The target was acetone carboxylase from Rothia, possibly a single domain of it: MGSLAGSSSPSLDICSRKGCHNEATYQILWNNPKVHTPERRKIWLACHEHVQWLENYLRERELWKQTLPFPQKS

The starting nanobody, numbered sequentially and not by an antibody scheme, was: EVQLVESGGRLVRTGGSLRLSCAASGFTSIIDDMGWFRQAPGKEREVVAAIDIGGSSTWHADFVKGRFTISRDNAKNTVYLQMNSLKPEDTAVYYCAAEDDSRVPDYEVYWGQGTQVTVSS

A model of the two together, with the target as the first chain:
Amino acid sequence: MGSLAGSSSPSLDICSRKGCHNEATYQILWNNPKVHTPERRKIWLACHEHVQWLENYLRERELWKQTLPFPQKS
Amino acid sequence: EVQLVESGGRLVRTGGSLRLSCAASGFTSIIDDMGWFRQAPGKEREVVAAIDIGGSSTWHADFVKGRFTISRDNAKNTVYLQMNSLKPEDTAVYYCAAEDDSRVPDYEVYWGQGTQVTVSS
């Protein structure tokens, strides 16, 4: 049984909200047309507690494009 | 406190080359993205190219692909725009911007004063 270690370690990919250290379970894709090319997608990671808050921040500024699970299955 | 200092804009002939520089200072955290933008008279400001903090991801507008190359020196917090095969339609004020999106809600975009590039026929 050489490989029982598994991937049980917590991810260091944490929620983007200032002060939050929850593990991210969503990725929020966004674009600022004033500074990004149209095909560019920036990513903010979000936990289940803050995904809606982060989406609203982006939507209020018309930056939001898509929210996907994180990590995204290939 | 945050300052972007652009340099390198000048008059060049069609077909010529020019390199713009933009040094960023005054940031207290990691600068995520930097980019170049331009605004010609009577037109909206448009993105020319952008580069992420690691320098491995770049984005170029279709109208400059193959002619302009963005690059970055993170040790100097400086971004460059190498402009080759310049055309009169590239005439514009070129602006540098730096994006700090490392902490939400403190997302901010900072702009330089601009540097004039003029391409003569």
């Amino acid at each position: 049984m050489g490989s029982l270690a598994g991937s049980s370690s917590p991810s260091l990919d944490i929620c983007s909200r200032k002060g939050c250290h929850n593990e991210a379970t969503y990725q929020i894709l966004w674009n600022n047309p004033k500074v990004h090319t149209p095909e560019r997608r920036k990513i903010w990671l979000a936990c289940h507690e803050h995904v809606q808050w982060l989406e609203n921040y982006l939507r209020e500024r018309e930056l939001w494009k898509q929210t996907l699970p994180f990590p995204q299955k290939s | 406190e945050v300052q972007l200092v652009e340099s390198g804009g000048r008059l060049v002939r069609t077909g010529g080359s020019l390199r713009l520089s933009c040094a960023a200072s005054g940031f207290t955290s990691i600068i995520d993205d930097m980019g170049w933008f331009r605004q010609a008279p009577g037109k909206e400001r448009e993105v020319v190219a952008a580069i992420d903090i690691g320098g491995s991801s770049t984005w170029h507008a279709d109208f400059v692909k193959g002619r302009f190359t963005i690059s970055r020196d993170n040790a100097k917090n400086t971004v460059y725009l190498q402009m080759n095969s310049l055309k009169p339609e590239d005439t514009a004020v070129y602006y540098c911007a730096a994006e700090d999106d490392s902490r939400v809600p403190d997302y901010e975009v900072y702009w330089g004063q601009g540097t004039q590039v003029t391409v003569s026929s």

Every structure and binding outcome described here was predicted by computation, and none was measured.

The first variant carried p.Asp52Gln in CDR2, where the aspartate had only grazed target Arg40. It ranked worse than the starting design. Gln52 packed against Arg40, but binder Asp101, over in CDR3, lost its hydrogen bonds and packing with target Trp44, which may have outweighed the local gain.

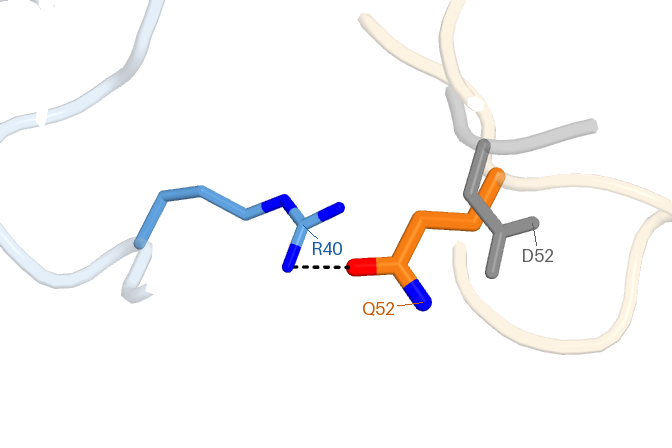
The p.Asp52Gln swap beside target Arg40, with the old side chain gray, the new one orange and target residues blue. In every panel, a dashed line is a polar contact in that particular model; a bond that most other predictions lack is treated as absent in the text.

Next, p.Asp33Gln in CDR1 was paired with p.Arg103Glu in CDR3. Asp33 had formed salt bridges with target Arg40 and Lys42, and Arg103 had rested against target Lys18. Predicted binding was far weaker, and no reliable pose emerged. Removing a negative charge beside basic residues was a plausible cause, although the swaps were not separated.

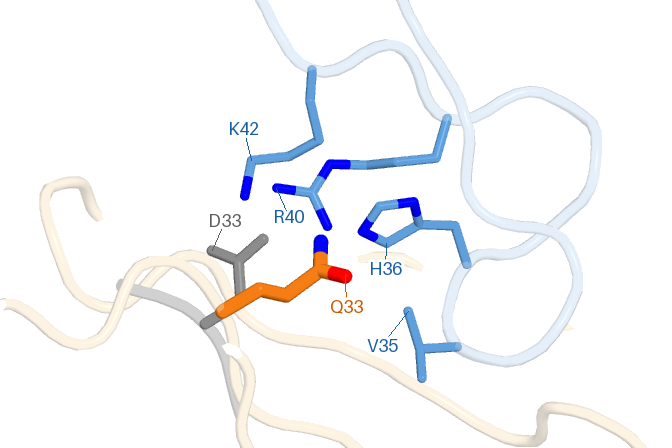
The p.Asp33Gln swap, overlaid on the parent pose, near target His36, Arg40 and Lys42.

An aromatic set combined p.Trp59Tyr in CDR2 with p.Pro105Phe, p.Tyr107Trp and p.Val109Tyr in CDR3. On the target, Trp59 had touched Thr37 and Arg40; Pro105, Trp53 and Tyr57; Tyr107, Trp30, Asn32, Trp44 and Tyr57; and Val109, Val35. The variant ranked far lower and could not be placed with confidence. Larger CDR3 side chains may have crowded the target's aromatic surface.

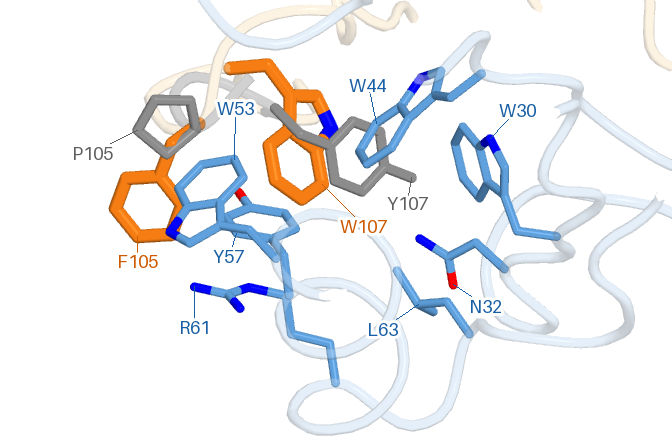
The p.Pro105Phe and p.Tyr107Trp swaps, overlaid on the parent pose, among target Trp30, Trp44, Trp53 and Tyr57.

Tested alone, p.Val109Tyr replaced the valine lying against target Val35. This variant was predicted to bind worse. Tyrosine kept that contact without adding a partner, while binder Asp101 lost packing with target Trp30 and Trp44, suggesting that the ring disturbed the loop.

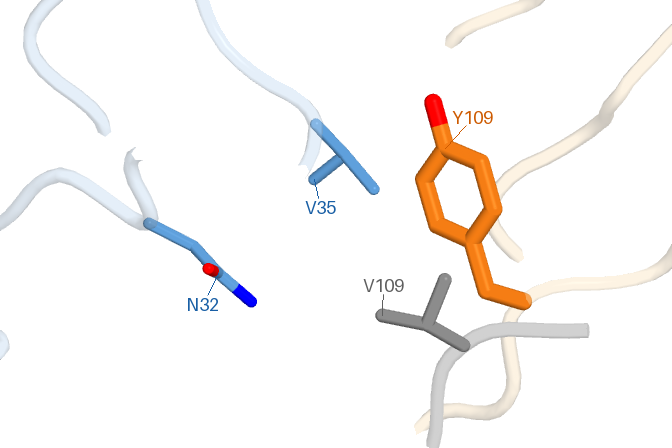
The p.Val109Tyr swap beside target Asn32 and Val35.

Another CDR3 variant joined p.Glu99Phe to p.Pro105Ile. Glu99 had hydrogen-bonded to target His36 and formed a salt bridge with Lys42, while Pro105 had lain against target Trp53 and Tyr57. It ranked far worse, with no dependable pose. Phenylalanine could not supply the acid's polar contacts, and losing proline may also have loosened the loop.

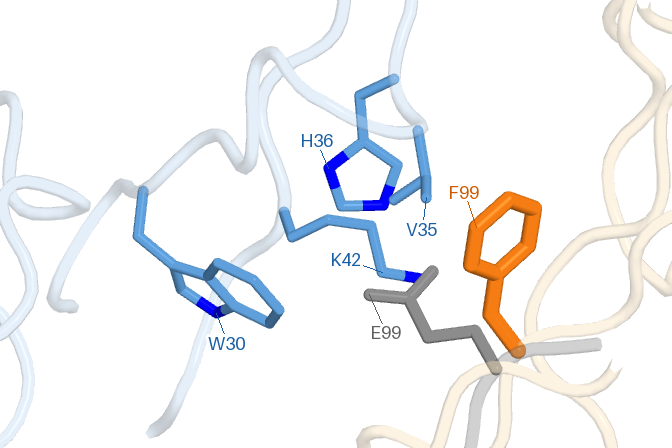
The p.Glu99Phe swap near target Val35, His36 and Lys42.

The swap p.Glu99Asp shortened the same acid, the partner of target His36 and Lys42. Predicted binding was weaker. Asp99 kept both interactions and added packing with target Val35, but binder Asp101 lost its salt bridge to Lys42 and its backbone hydrogen bond with target Trp44. The cost may therefore have arisen in the surrounding loop.

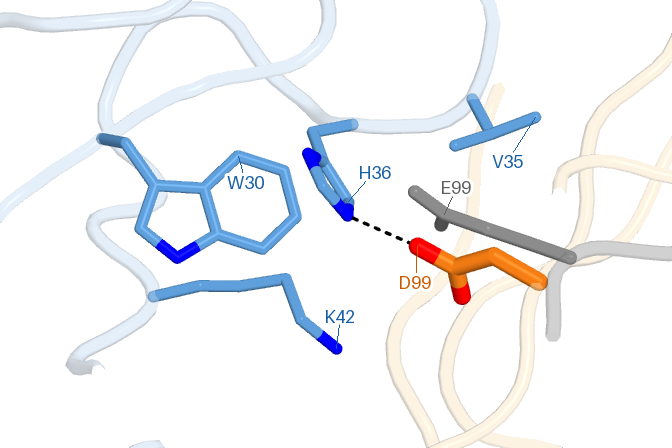
The p.Glu99Asp swap near target Val35, His36 and Lys42.

Then p.Glu99Asp was combined with p.Tyr107Asp, replacing a ring that had packed against target Trp30, Trp44 and Tyr57 and hydrogen-bonded to Asn32. The pair ranked far lower, and its placement was uncertain. Since Asp99 alone had cost less, putting a small charged group on this aromatic surface probably added to the damage.

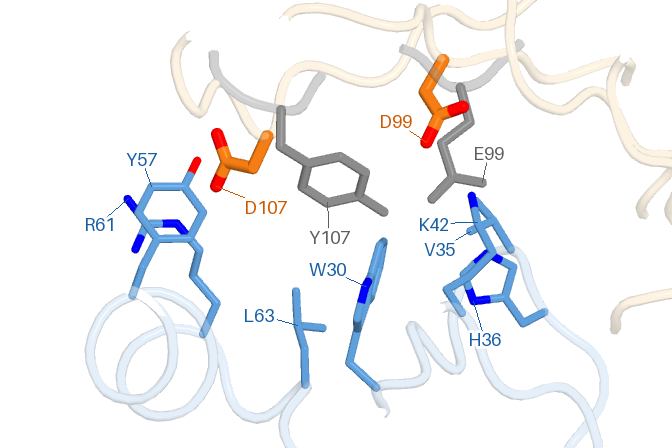
The p.Tyr107Asp and p.Glu99Asp swaps, overlaid on the parent pose, near target Trp30, His36, Lys42 and Tyr57.

By itself, p.Trp59Tyr reduced the CDR2 ring that had touched target Thr37 and Arg40. The ranking was essentially unchanged, and the parent sequence was retained. Tyr59 kept only Thr37, and the pose shifted, with CDR3 gaining some contacts and losing others. Tryptophan thus seemed dispensable here.

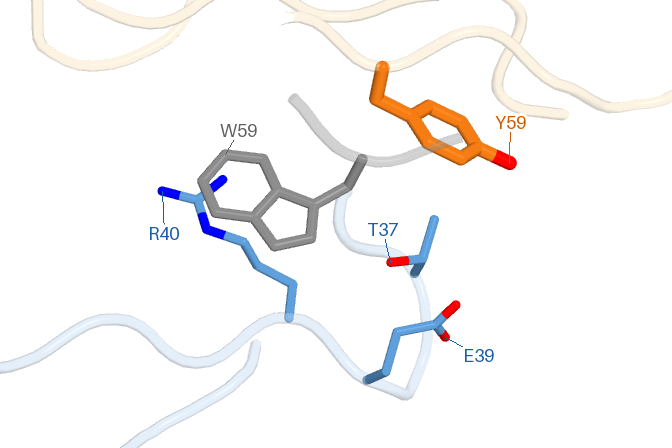
The p.Trp59Tyr swap beside target Thr37, Glu39 and Arg40.

In the following variant, p.Glu99Asp, facing target His36 and Lys42, accompanied p.Glu108Leu, at a CDR3 position without a stable target contact. It was predicted to bind far worse and gave no trustworthy pose. Direct contacts did not explain the added penalty.

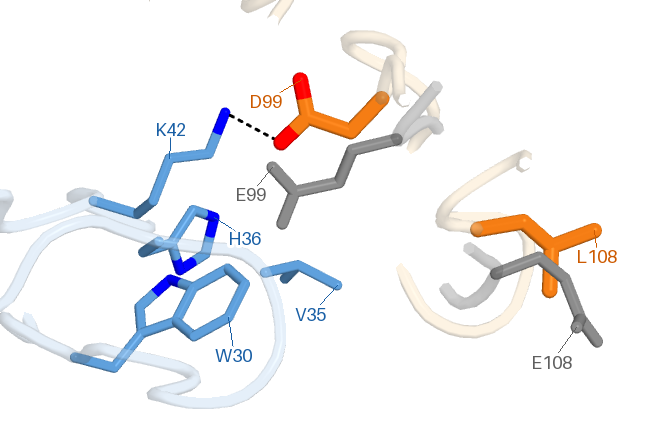
The p.Glu99Asp and p.Glu108Leu swaps with target Trp30, Val35, His36 and Lys42.

A broader variant carried p.Asp32Ser in CDR1 with p.Glu99Asp, p.Ser102Gly and p.Val104Pro in CDR3. Asp32 had brushed target Lys42, Glu99 had engaged His36 and Lys42, and Ser102 had lacked a steady partner. Val104 had packed against target Trp44, Trp53, Leu54 and Tyr57, with a main-chain hydrogen bond to Lys18. This variant ranked higher and became the parent sequence.

Ser32 hydrogen-bonded to target Lys42, Asp99 kept its polar partners and reached Val35, and Gly102 grazed Trp44. Pro104 retained the main-chain bond and most of the packing, exchanging target Tyr57 for Ser16. Glycine's flexibility and proline's rigidity may together have shaped a loop that accommodated Asp99, but no single swap could be credited.

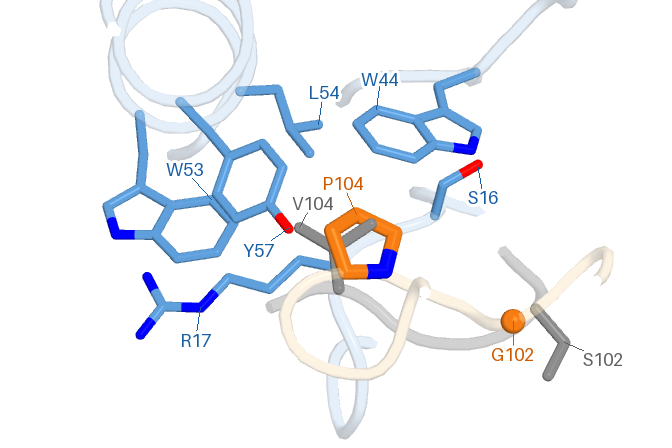
The p.Val104Pro and p.Ser102Gly swaps near target Ser16, Trp44, Trp53, Leu54 and Tyr57.

On this background, p.Ser57Arg in CDR2 was paired with p.Pro104Gly. Ser57 had lightly touched target Thr37, whereas Pro104 had nestled against target Ser16, Trp44, Trp53 and Leu54. Predicted binding was far weaker, with no well-defined pose. Glycine probably sacrificed both packing and rigidity, though the bulky arginine may have contributed.

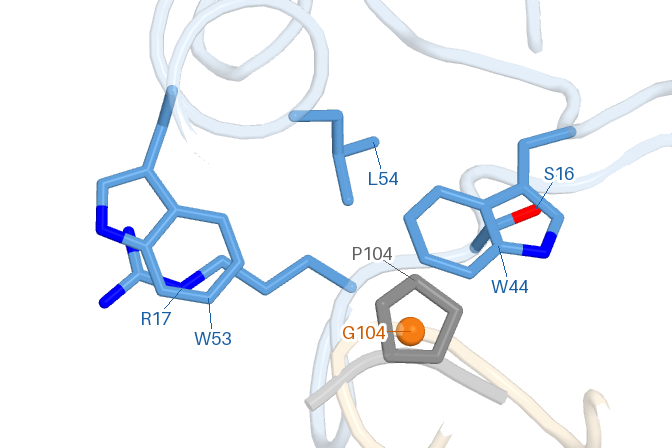
The p.Pro104Gly swap among target Ser16, Trp44, Trp53 and Leu54.

The swaps p.Ala50His, p.Trp59Asn, p.Pro104Tyr and p.Tyr107Leu came together. In CDR2, Ala50 had touched target Thr37, and Trp59 both Thr37 and Pro38; in CDR3, Pro104 and Tyr107 had between them covered target Trp30, Trp44 and Trp53. The variant ranked far worse and could not be reliably positioned. Crowding at position 104 and loss of Tyr107's hydrogen bond to target Asn32 were possible causes.

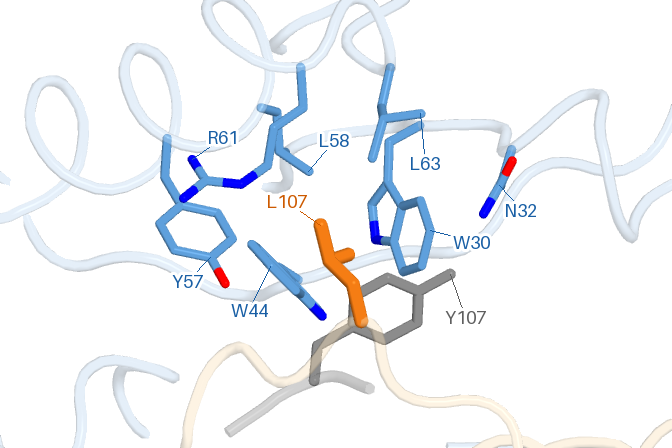
The p.Tyr107Leu swap near target Trp30, Asn32, Trp44 and Tyr57.

Next, p.Ser32Asp replaced the serine bonded to target Lys42, while p.Pro104Ala trimmed the residue against target Ser16, Trp44, Trp53 and Leu54. The result ranked far lower. Asp32 formed salt bridges with target Arg40 and Lys42, but Ala104 no longer reached Leu54, and binder Pro105 lost target Trp53. New charge pairs apparently did not compensate for thinner hydrophobic packing.

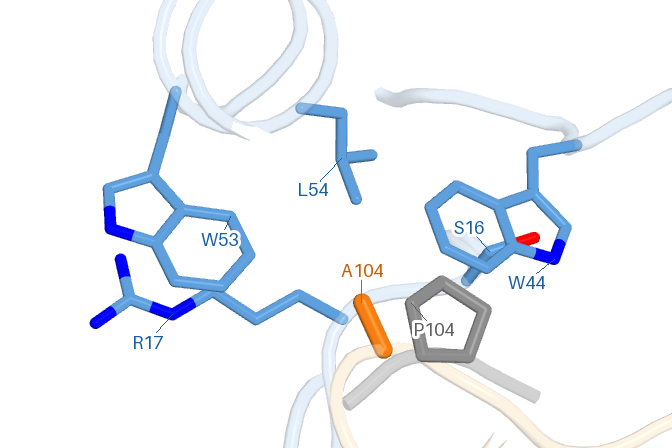
The p.Pro104Ala swap among target Ser16, Trp44, Trp53 and Leu54.

Within CDR2, p.Ala50Phe and p.Thr58Ser altered residues that had, respectively, packed against and skimmed target Thr37. This variant was predicted to bind worse. Phe50 spread across target Val35, His36 and Thr37, Ser58 had no stable partner, and binder Trp59 lost target Pro38. These contacts offered no clear explanation for the decline.

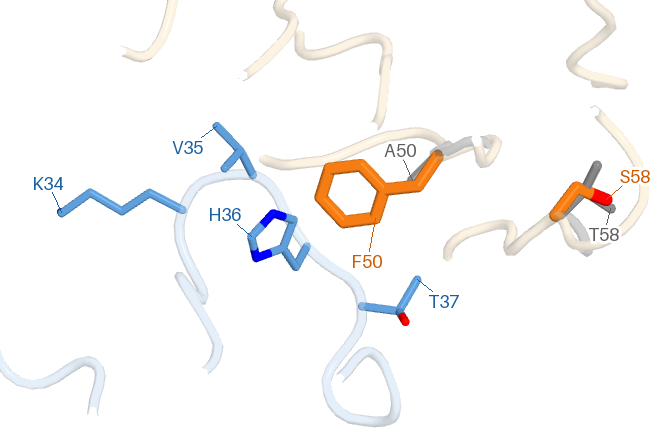
The p.Ala50Phe and p.Thr58Ser swaps near target Val35, His36 and Thr37, with the parent overlaid on the new pose.

Another variant combined p.Ser32Asp and p.Pro104Ala with the CDR2 swaps p.Ser56Gly and p.Ser57Thr. Ser32 had bonded to target Lys42 and Pro104 had occupied the Trp44 patch; Ser56 had no steady partner, and Ser57 had grazed target Thr37. It ranked worse. Asp32 again formed salt bridges and Ala104 again missed target Leu54. Neither Gly56 nor Thr57 held a target contact, leaving it unclear why the drop was smaller than without them.

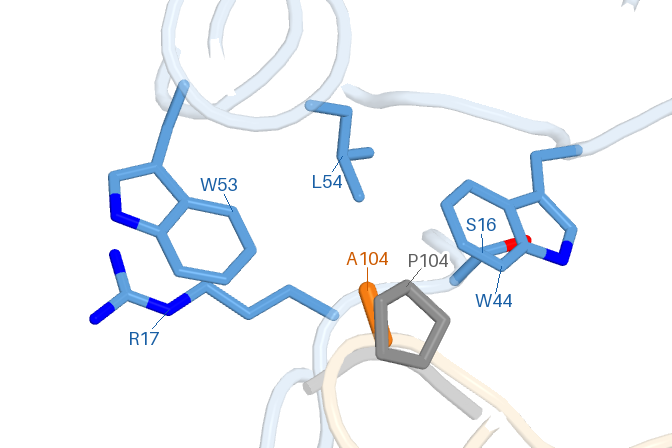
The p.Pro104Ala swap beside target Ser16, Arg17, Trp44, Trp53 and Leu54.

The swap p.Val109Tyr was then made in the current parent sequence, where valine had only brushed target Asn32 and Val35. Predicted binding was stronger, and the swap was carried forward. Tyr109 packed against target Lys34 and Val35, and binder Ala97 also reached Val35. The same swap had ranked lower in the starting design, so the intervening changes had probably positioned CDR3 to use the larger ring.

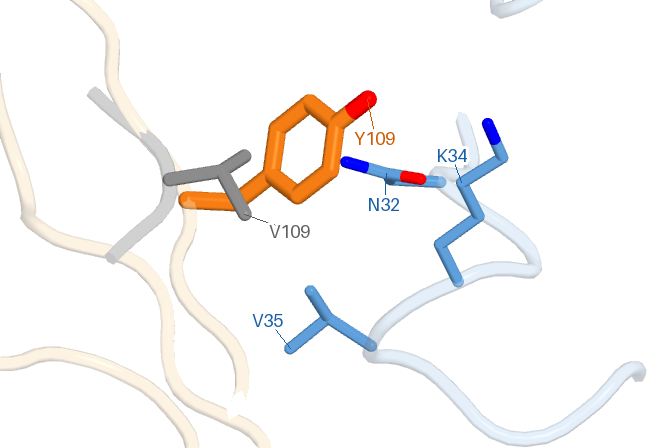
The p.Val109Tyr swap beside target Asn32, Lys34 and Val35.

A further variant carried p.Asp33Glu, p.Ala98Leu, p.Asp100Ile and p.Tyr107Arg. Asp33 had engaged target His36 and Arg40, and CDR3 residues Ala98 and Asp100 had grazed target Val35 and Lys42, respectively. Tyr107 had contacted target Trp30, Asn32 and Trp44. The variant ranked far lower, without a credible pose. Losing the tyrosine ring and adding positive charge against a basic site may both have mattered.

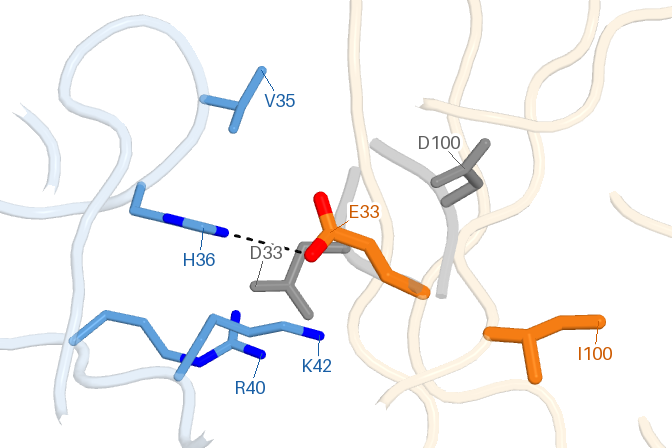
The p.Asp33Glu and p.Asp100Ile swaps near target Val35, His36, Arg40 and Lys42.

The pair p.Asp33Gln and p.Asp100Glu neutralized the partner of target His36 and Arg40 and lengthened the acid near target Lys42. It was predicted to bind far worse, and the pose was unresolved. Loss of the Arg40 salt bridge was a likely contributor, although Asp33 was never changed alone.

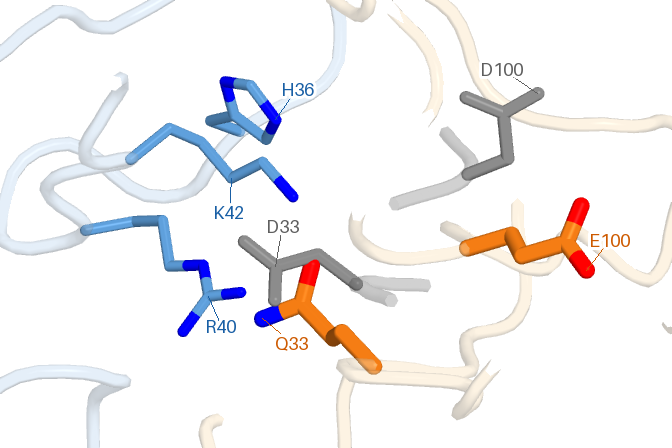
The p.Asp33Gln and p.Asp100Glu swaps near target His36, Arg40 and Lys42.

In CDR2, p.Asp52Gln was combined with p.Trp59Asn. Asp52 had lacked a stable contact, and Trp59 had rested against target Thr37. The variant ranked better and became the parent sequence. Gln52 packed against target Arg40, Asn59 kept Thr37, and binder framework residue Phe37 gained target Pro33. Because Gln52 alone had ranked worse in the starting design, the gain may have depended on the smaller residue at 59 or on the swaps already adopted.

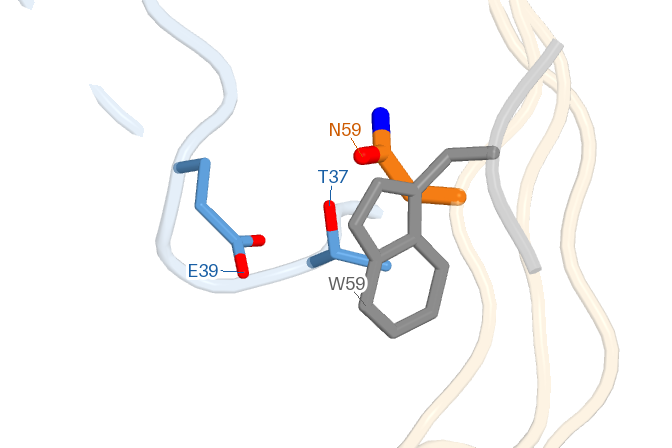
The p.Trp59Asn swap beside target Thr37 and Glu39.

The best design overall ranked far higher than the start and had a confidently predicted interface. It carried p.Asp32Ser, p.Asp52Gln, p.Trp59Asn, p.Glu99Asp, p.Ser102Gly, p.Val104Pro and p.Val109Tyr, giving the sequence: EVQLVESGGRLVRTGGSLRLSCAASGFTSIISDMGWFRQAPGKEREVVAAIQIGGSSTNHADFVKGRFTISRDNAKNTVYLQMNSLKPEDTAVYYCAADDDGRPPDYEYYWGQGTQVTVSS

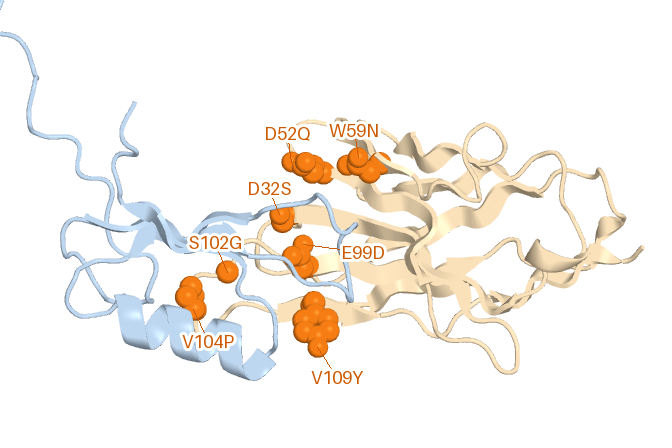
The whole final complex, with the target pale blue, the binder pale orange and side chains that differ from the start as orange spheres.

Overall, the predictions favored a CDR3 fitted closely to the target's hydrophobic surface: compact Pro104 against Trp44, Trp53 and Leu54, Pro105 against Trp53, and Tyr107 covering Trp30 and Trp44 while hydrogen-bonding to Asn32. They also favored acids opposite the target's basic residues, with binder Asp33, Asp99 and Asp106 paired to Arg40, Lys42 and Lys18, respectively. Binder Arg103 hydrogen-bonded to the target backbone around Ser16, and binder Ser32 to target Lys42. The target loop from Pro33 to Val35 was met by the binder's aromatic Phe37, Tyr109 and Trp111, whereas a small polar residue at 59 sufficed against target Thr37.

The predictions disfavored variants that replaced binder Asp33, Pro105 or Tyr107, removed the acid at 99, or put glycine, alanine or tyrosine at 104, although all of that evidence came from combined swaps. Asp99, Tyr109 and Gln52 each ranked lower alone in the starting design, and were favored only in the company of other changes.